Designing a minibinder against large ribosomal subunit protein bL21

The target, bacterial bL21: MYAIIRDRGMQYRVEPGQVLTIDLISAEPGSQIELGEVLLVGDAEQVKVGSPLVEGAVVRAEVLGEQKGDKIVVFRYRNKTRYRRRTGHRQRYTKIRISEIVA

The starting binder: QPSSYFVFTPAELREAILEAMRTDGPEFARFARRQYRRFRRSGGRDSALSAEDLLIMAFVEFLQARARRARAQQ

Modelled complex:
């Protein structure tokens, strides 16, 4: 069984037991969360496609902790001077484990 | 009712995607390209996604866009 969810503008294909990385949330490691925007739920026998959501479906996950992304270089330009400033940046994410898909 | 859903077999879903590609190819392609760009921007963290997964995700958005357009024309 798998689902396609939407979380803050991003879509994810998920399965029970899968570990994935989402945009940062305010939640402690070990806490449980629900991902309620379920767009599709499928298995070997049938696929439910939401219009817009699959009613009654929810994805539950356990928060594993924070993860930083790959380092990127951010250029900033000051107005009129064209000054280039190189700044290192790492986007912050939350690592989660999918516990179940309720459909 | 906005919260309802459609039920397909896996074979029916595949055929529905193929039909969208045949009859609405340019529109469907926009959603497929969007999903591909999002997949690339993830930096490969979701590298387990197949091409079929991306097409299914694009098809979901395609259907939602068509439903919104139909309601707006009433």
């Amino acid at each position: 069984m798998y689902a396609i969810i939407r979380d803050r503008g991003m879509q994810y294909r998920v399965e029970p037991g899968q570990v994935l990385t989402i945009d940062l949330i305010s939640a402690e490691p070990g806490s449980q969360i629900e991902l309620g925007e379920v767009l599709l739920v499928g298995d070997a026998e049938q696929v439910k496609v939401g219009s817009p959501l699959v009613e009654g479906a929810v994805v539950r996950a356990e928060v594993l902790g924070e993860q930083k992304g790959d380092k990127i270089v951010v250029f900033r330009y000051r107005n009129k001077t064209r000054y280039r400033r190189r700044t290192g940046h790492r986007q912050r994410y939350t690592k989660i484990r999918i516990s179940e898909i309720v459909a | 009712q906005p919260s309802s859903y459609f039920v397909f077999t896996p074979a029916e879903l595949r055929e529905a995607i193929l039909e969208a590609m045949r009859t609405d190819g340019p529109e469907f392609a926009r959603f497929a390209r969007r999903q591909y760009r999002r997949f690339r921007r993830s930096g490969g963290r979701d590298s387990a996604l197949s091409a079929e997964d991306l097409l299914i995700m694009a098809f979901v958005e395609f259907l939602q866009a068509r439903a919104r357009r139909a309601r707006a024309q009433q």

The structures and binding effects described here are all computed, and none has been measured.

Step 1. What does F6L + M57K do to the starting binder? Its strand residue Phe6 pairs backbones with target Val49 and rests against Ser51, while Met57, in its third helix, touches target Ile4 and Gln11. Result: computed binding goes down, so the start remains the best design so far. Leu6 keeps the pairing but leaves Ser51. Lys57 keeps both neighbors and hydrogen-bonds to the Gln11 backbone. A charge beside nonpolar Ile4 may be costly, though neither change is tested alone.

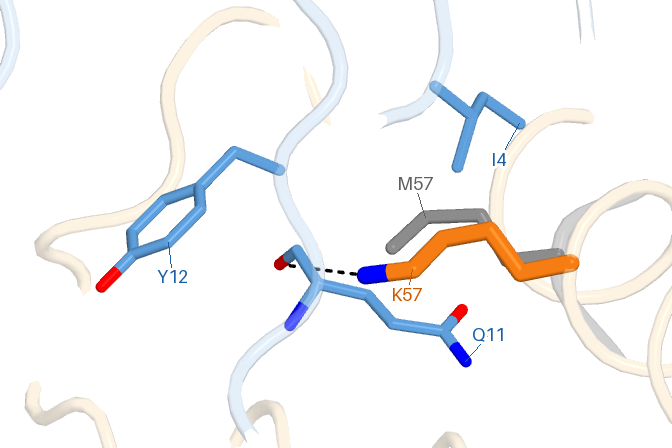
M57K beside target Ile4, Gln11 and Tyr12, with the old side chain gray, the new one orange and target residues blue. The close-ups each come from a single predicted structure, whose polar contacts are dashed; the text goes by what most predictions agree on, which may be fewer bonds.

Step 2. How does L49H + E61V fare? The binder's loop residue Leu49 lies against target Arg13, and its third-helix Glu61 against target Gln11. Result: computed binding goes down, and the pair is dropped. His49 still meets Arg13, but Val61 has no lasting partner, and binder Gln64 loses its hydrogen bond to target Arg6. Valine, short and poorly suited to helices, may loosen this stretch.

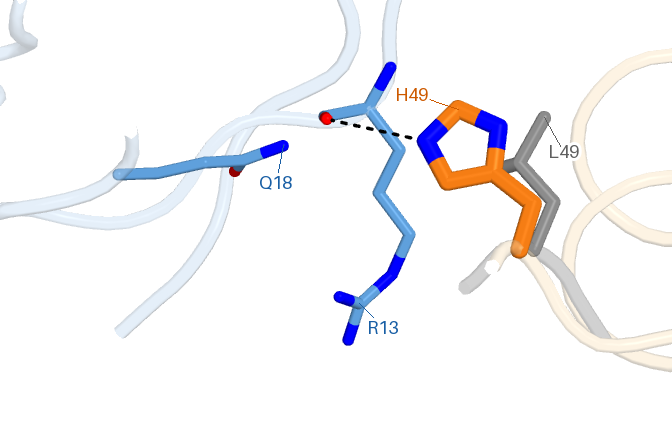
L49H near target Arg13 and Gln18.

Step 3. What follows from F6Y + V7K + Q64I? Binder Phe6 sits by target Val49 and Ser51, and Val7 touches target Gln46. Gln64, in the third helix, contacts target Pro52 and hydrogen-bonds to its backbone and to Arg6. Result: computed binding holds level, so nothing is kept. Tyr6 adds side-chain contact with Val49, Lys7 only grazes the target, and Ile64 exchanges hydrogen bonds for nonpolar contact with Leu39 and Pro52. Gains and losses may cancel.

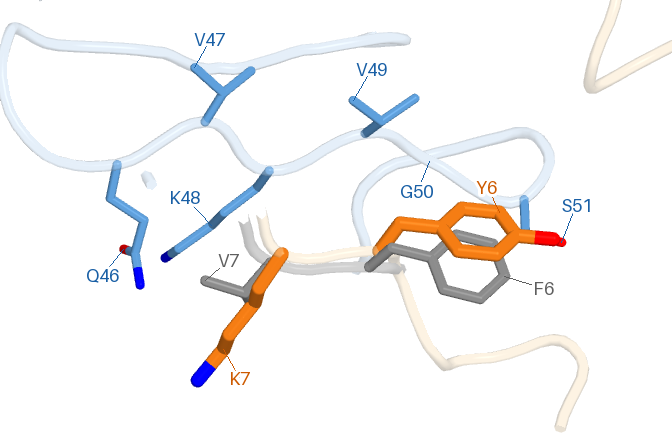
F6Y + V7K along target Gln46 through Ser51.

Step 4. Does S4H + Q64E make a difference? The binder's loop residue Ser4 shares a backbone hydrogen bond with target Ser51, and Gln64 bonds to target Arg6 and Pro52. Result: computed binding is about the same, and the start stays. His4 bonds to target Glu55 in place of Ser51, while Glu64 forms a salt bridge with Arg6 and remains against Pro52. Each seems to trade one polar link for another.

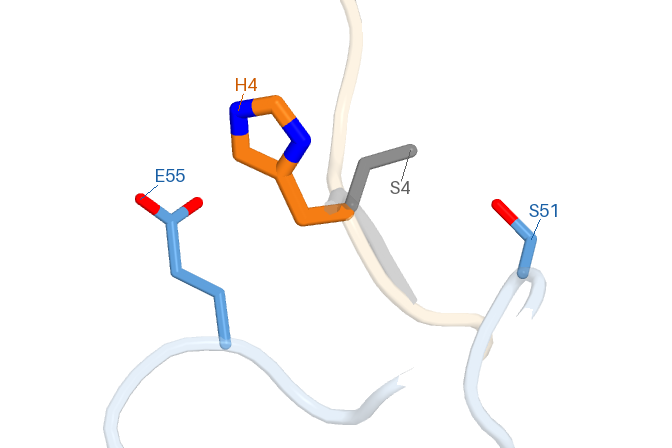
S4H with target Ser51 and Glu55.

Step 5. What about P2I + L49P, both in binder loops? Pro2 has no regular partner, and Leu49 leans on target Arg13. Result: down goes computed binding, and both are discarded. Neither new residue holds a contact. Proline restricts the backbone and may distort the loop, which could matter more than leaving Arg13.

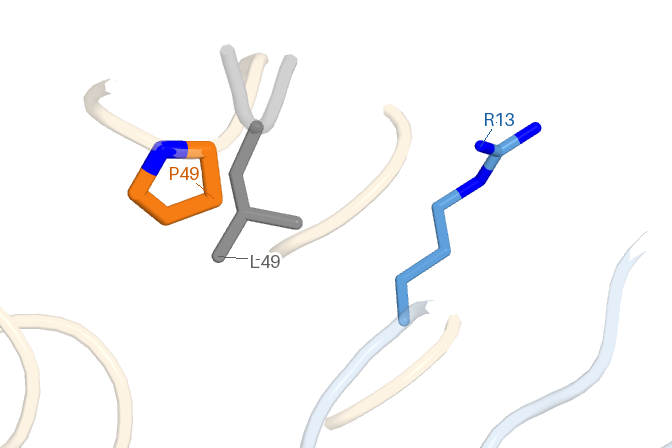
L49P near target Arg13.

Step 6. Where does F6T + D46Q lead? Binder Phe6 pairs with target Val49 and touches Ser51, while the loop residue Asp46 just brushes target Tyr12. Result: computed binding goes up, making this the best design so far. Thr6 retains the backbone pairing, and Gln46 settles against Tyr12 and hydrogen-bonds to the target's Arg13 backbone. Binder Gln35 also bonds to target Gln11, and binder Arg45 to target Asp23. Threonine's preference for strands and glutamine's longer reach could both contribute.

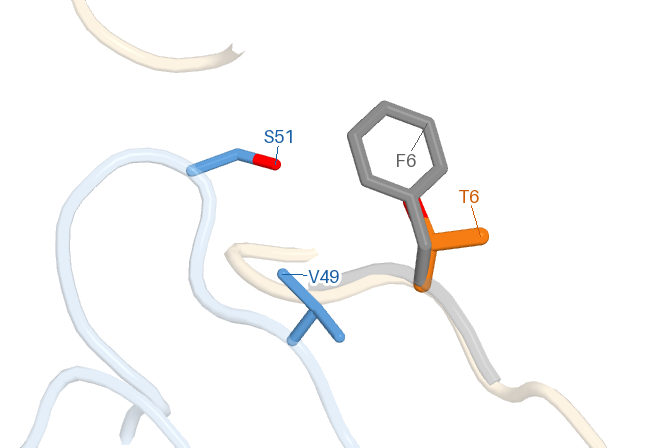
F6T beside target Val49 and Ser51.

Step 7. How does the new design respond to F8W + E61L? Its strand residue Phe8 pairs backbones with target Val47 and covers Val49, and Glu61 now hydrogen-bonds to target Gln11. Result: computed binding hardly moves, and the step 6 design stays. Trp8 repeats the old contacts, and Leu61 touches Gln11 without bonding. The larger ring apparently finds nothing more to cover, and the Glu61 bond looks dispensable.

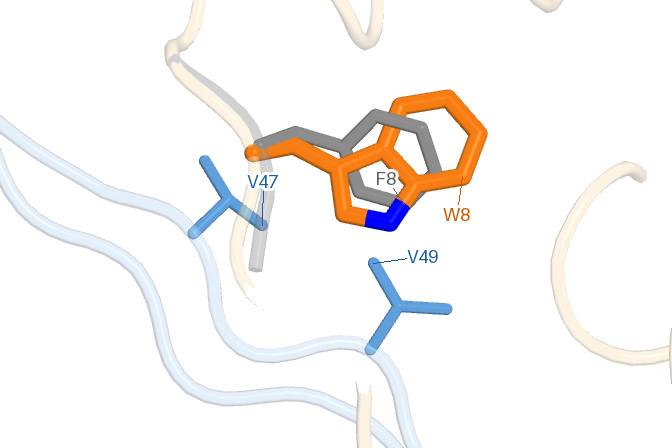
F8W with target Val47 and Val49.

Step 8. What is the effect of L13G + R45E? Leu13, in the binder's first helix, touches target Val47. The loop residue Arg45 pairs backbones with target Thr21, lies against Tyr93 and forms a salt bridge with Asp23. Result: computed binding goes down, so neither is retained. Both positions lose their hold on the target. Glycine removes a nonpolar side chain and may weaken the helix, while glutamate would be expected to repel Asp23.

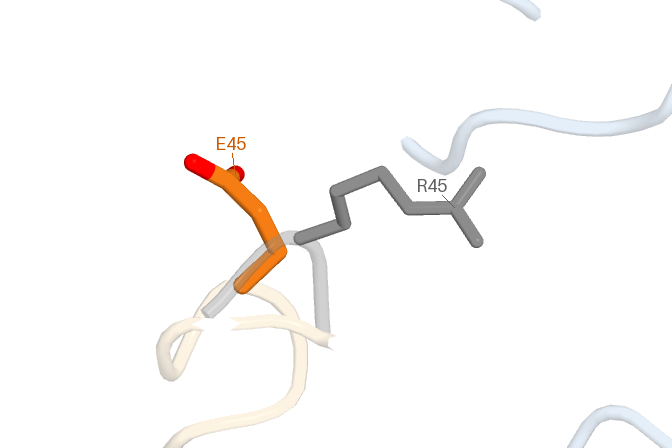
R45E, with the old binder laid onto the new pose and no target residue close enough to draw.

Step 9. What comes of P10L + Q46S + M57I? Pro10, in the binder's first helix, meets target Ala44 and Glu45. Binder Gln46 reaches target Tyr12 and Arg13, and Met57 touches target Ile4 and Gln11. Result: computed binding goes down sharply, and the set is dropped. Leu10 only skims the target, Ser46 bonds to the Gln11 backbone instead of its former partners, and Ile57 keeps the old neighbors. Binder Val60 also leaves target Leu39. Several small misfits may add up.

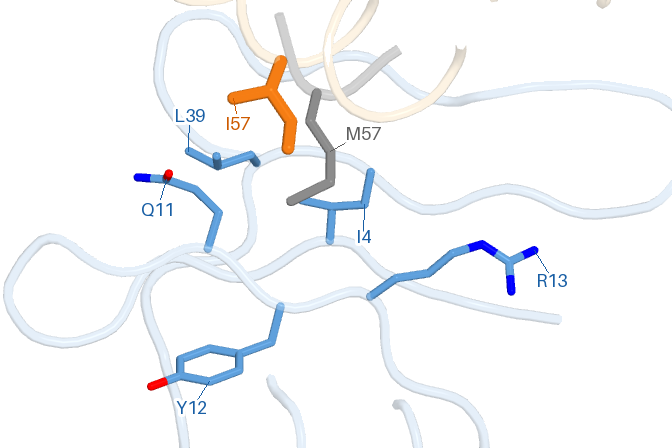
M57I among target Ile4, Gln11, Tyr12, Arg13 and Leu39.

Step 10. Does Q46E + S47N shift anything? In this binder loop, Gln46 contacts target Tyr12 and Arg13, and Ser47 grazes target Gln18. Result: computed binding is essentially unchanged, and the step 6 design remains. Glu46 hydrogen-bonds to target Thr21 and Asn47 to Gln18, but binder Arg45 lets go of target Asp23 and Tyr93. The loop seems to swap partners without net gain.

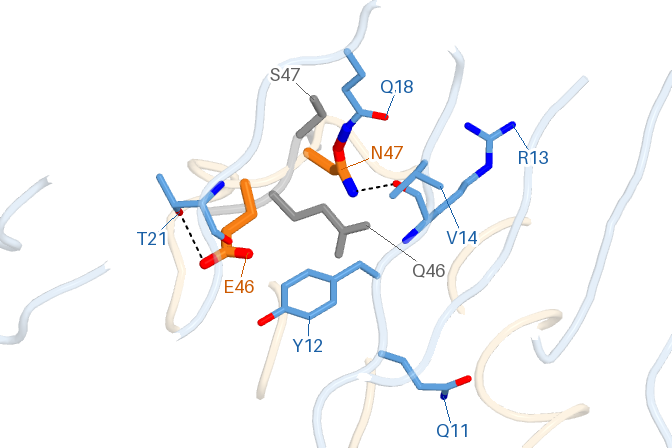
Q46E + S47N near target Tyr12, Arg13, Gln18 and Thr21.

Step 11. What happens with R38L + Q64E? Arg38, in the binder's second helix, scarcely reaches target Gly9, and Gln64 bonds to target Arg6 and Pro52. Result: computed binding goes up, and both changes are carried forward. Leu38 nestles against target Met10, a good nonpolar match, and Glu64 forms a salt bridge with Arg6. Binder Met57 also gains contact with target Tyr12. Since Q64E brought no gain alongside S4H, Leu38 may matter more, but it is not tested alone.

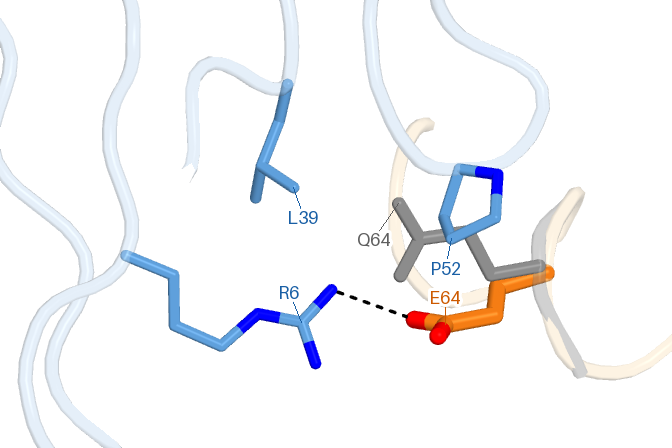
Q64E with target Arg6, Leu39 and Pro52.

Step 12. How does S47G + M57F + V60N turn out? Binder Ser47 now hydrogen-bonds to target Gln18, Met57 spans target Ile4 and Gln11 through Arg13, and the third-helix Val60 touches target Leu39 and Leu40. Result: up goes computed binding, giving a new best design so far. Gly47 makes no lasting contact, Phe57 covers the same patch as methionine, and Asn60 bonds to Gln11 while staying against Leu39. That bond, or a snugger fit by the ring, may outweigh the lost contacts.

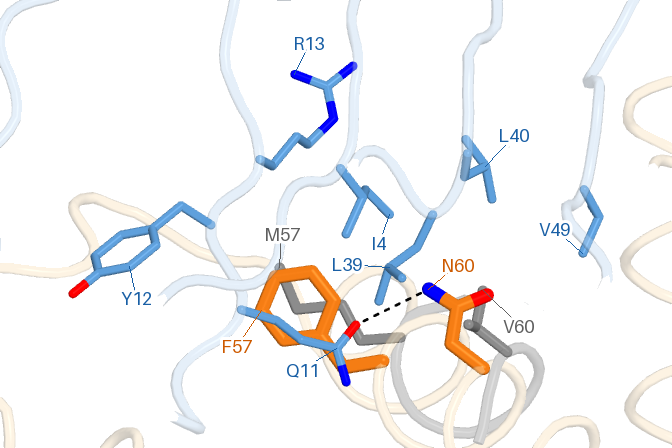
M57F + V60N among target Ile4, Gln11, Tyr12, Arg13, Leu39 and Leu40.

Step 13. What does F8L + Q46K + F57M bring? Binder Phe8 contacts target Val47 and Val49, Gln46 lies along target Met10 through Tyr12, and Phe57 covers the patch around target Ile4. Result: computed binding stays about level, so the step 12 design is kept. Leu8 preserves the backbone pairing but leaves Val49, Lys46 leaves Met10, and Met57 matches the ring's contacts. Binder Leu49 and Asp53 regain contact with target Arg13, perhaps compensating.

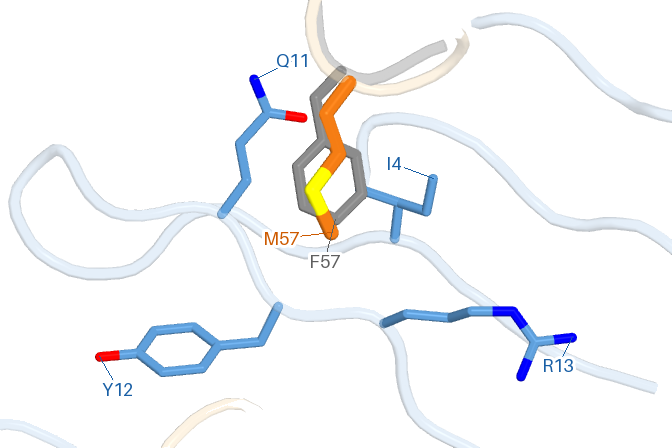
F57M beside target Ile4, Gln11, Tyr12 and Arg13.

Step 14. Does Y5F + L63Q matter? The binder's strand residue Tyr5 rests against target Lys48 and Val54, and its third-helix Leu63 brushes target Val49. Result: there is little change in computed binding, and neither is adopted. Phe5 keeps the same neighbors, while Gln63 has no steady partner. The ring at position 5 seems to suffice without its hydroxyl.

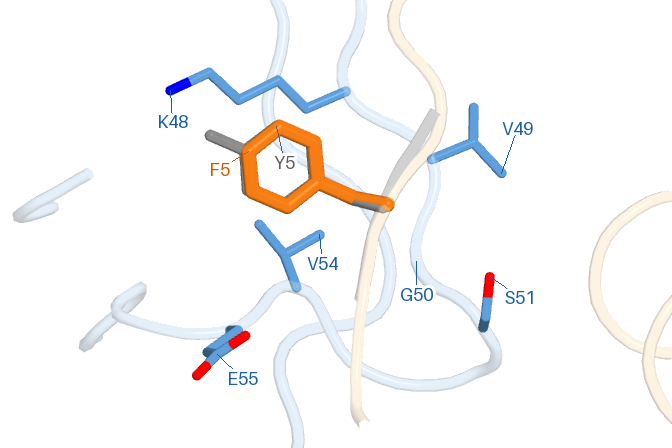
Y5F near target Lys48 and Val54.

Step 15. What follows from F57H + N60W? Binder Phe57 covers target Ile4 and Gln11 through Arg13, and Asn60 bonds to Gln11 beside Leu39. Result: computed binding goes down steeply, and the pair is discarded. His57 bonds to Gln11 but leaves Tyr12 and Arg13, and Trp60 reaches the backbone at target Leu39, Gly50 and Pro52. Binder Leu38 loses target Met10. Despite its new bonds, the bulky tryptophan may shift the binder, while histidine makes a more polar cover for Ile4.

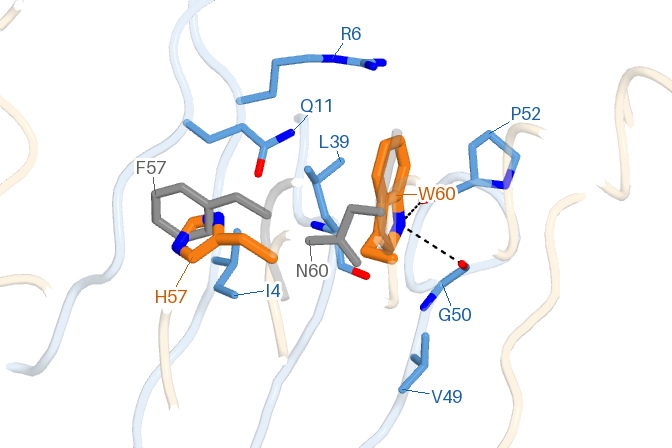
F57H + N60W among target Ile4, Gln11, Leu39, Gly50 and Pro52.

Step 16. How does Q46M + I56V compare? Binder Gln46 touches target Met10 and Tyr12 and bonds to the Gln11 backbone, and the third-helix Ile56 meets target Ile4. Result: computed binding neither rises nor falls appreciably, so the step 12 design stays. Met46 keeps only Met10, and Val56 still reaches Ile4. Glutamine's hydrogen bond appears replaceable, and a smaller nonpolar residue seems enough at 56.

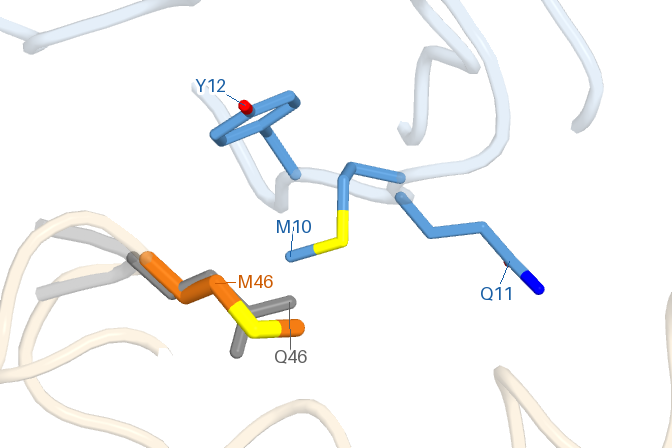
Q46M beside target Met10, Gln11 and Tyr12.

Step 17. What does T6F + F57M do? Binder Thr6 pairs backbones with target Val49, and Phe57 spans target Ile4 and Gln11 through Arg13. Result: computed binding goes down, and both are set aside. Phe6 touches target Ser51 again, but binder Ser4 loses a hydrogen bond there, and Met57 keeps only Ile4 and Gln11. Because F57M was tolerated in step 13, suspicion leans toward Phe6, though the accompanying changes differ.

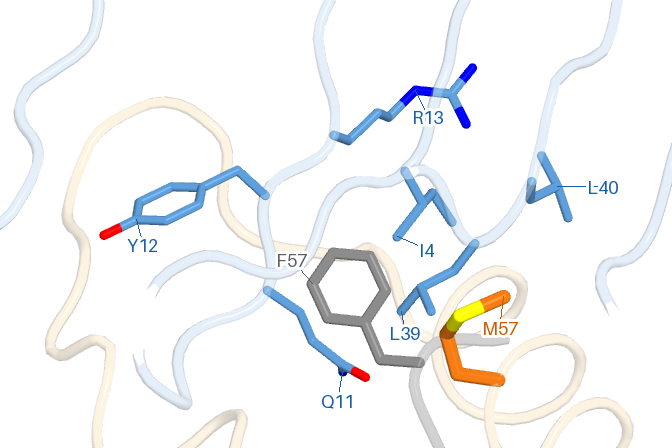
F57M near target Ile4, Gln11, Tyr12 and Arg13.

Step 18. What about L38K + N60Y + E64R? Binder Leu38 lies against target Met10, Asn60 contacts target Gln11 and Leu39, and Glu64 forms a salt bridge with target Arg6. Result: computed binding goes down by a wide margin, and the set is dropped. Lys38 leaves Met10, Tyr60 gives up Gln11 and extends to Gly50 and Pro52, and Arg64 stays by Pro52 without the salt bridge. Lost nonpolar contact, crowding and repulsion from Arg6 could each contribute.

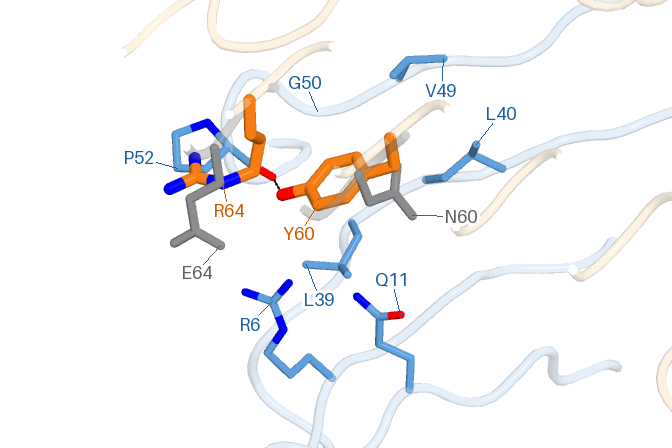
N60Y + E64R among target Arg6, Gln11, Leu39, Gly50 and Pro52.

The best design overall comes from step 12 and carries F6T + R38L + D46Q + S47G + M57F + V60N + Q64E. Its computed binding is far above that of the start, and its interface is predicted with confidence.

The final binder: QPSSYTVFTPAELREAILEAMRTDGPEFARFARRQYRLFRRSGGRQGALSAEDLLIFAFNEFLEARARRARAQQ

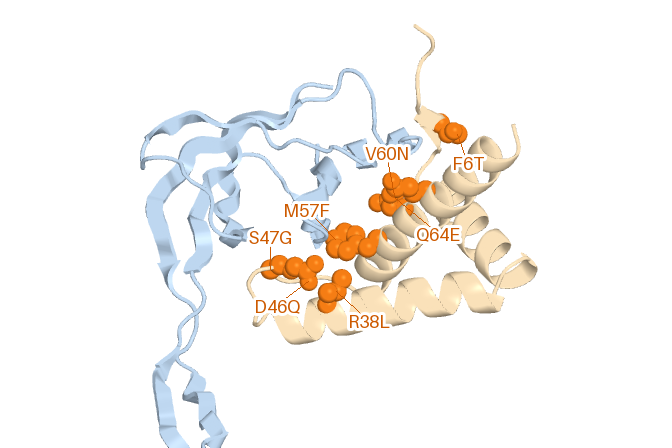
The whole final complex, with the target pale blue, the binder pale orange and the side chains that differ from the start as orange spheres.

What does this target want? The predictions favor a binder whose residues 4 to 8 pair backbones with target Val47, Val49 and Ser51, with a ring at binder position 5 and threonine at 6. Just beyond, they favor keeping binder Pro10 by target Ala44 and Glu45, and binder Leu13 against target Val47.

They also favor nonpolar side chains at binder positions 56 and 57 over target Ile4, and leucine at 38 against target Met10. Polar partners complete the modelled interface: binder Asp53 with target Arg13, a compact Asn60 with target Gln11, Glu64 with target Arg6, and Arg45 by target Thr21 and Tyr93. Binder position 46 accepts several long side chains.

The predictions discourage large rings at binder position 60, lysine at 38, a positive charge at 64 or a negative one at 45, lysine, histidine or isoleucine at 57, and proline or histidine at 49. Every change here was tested alongside others, so these preferences are inferences about combinations.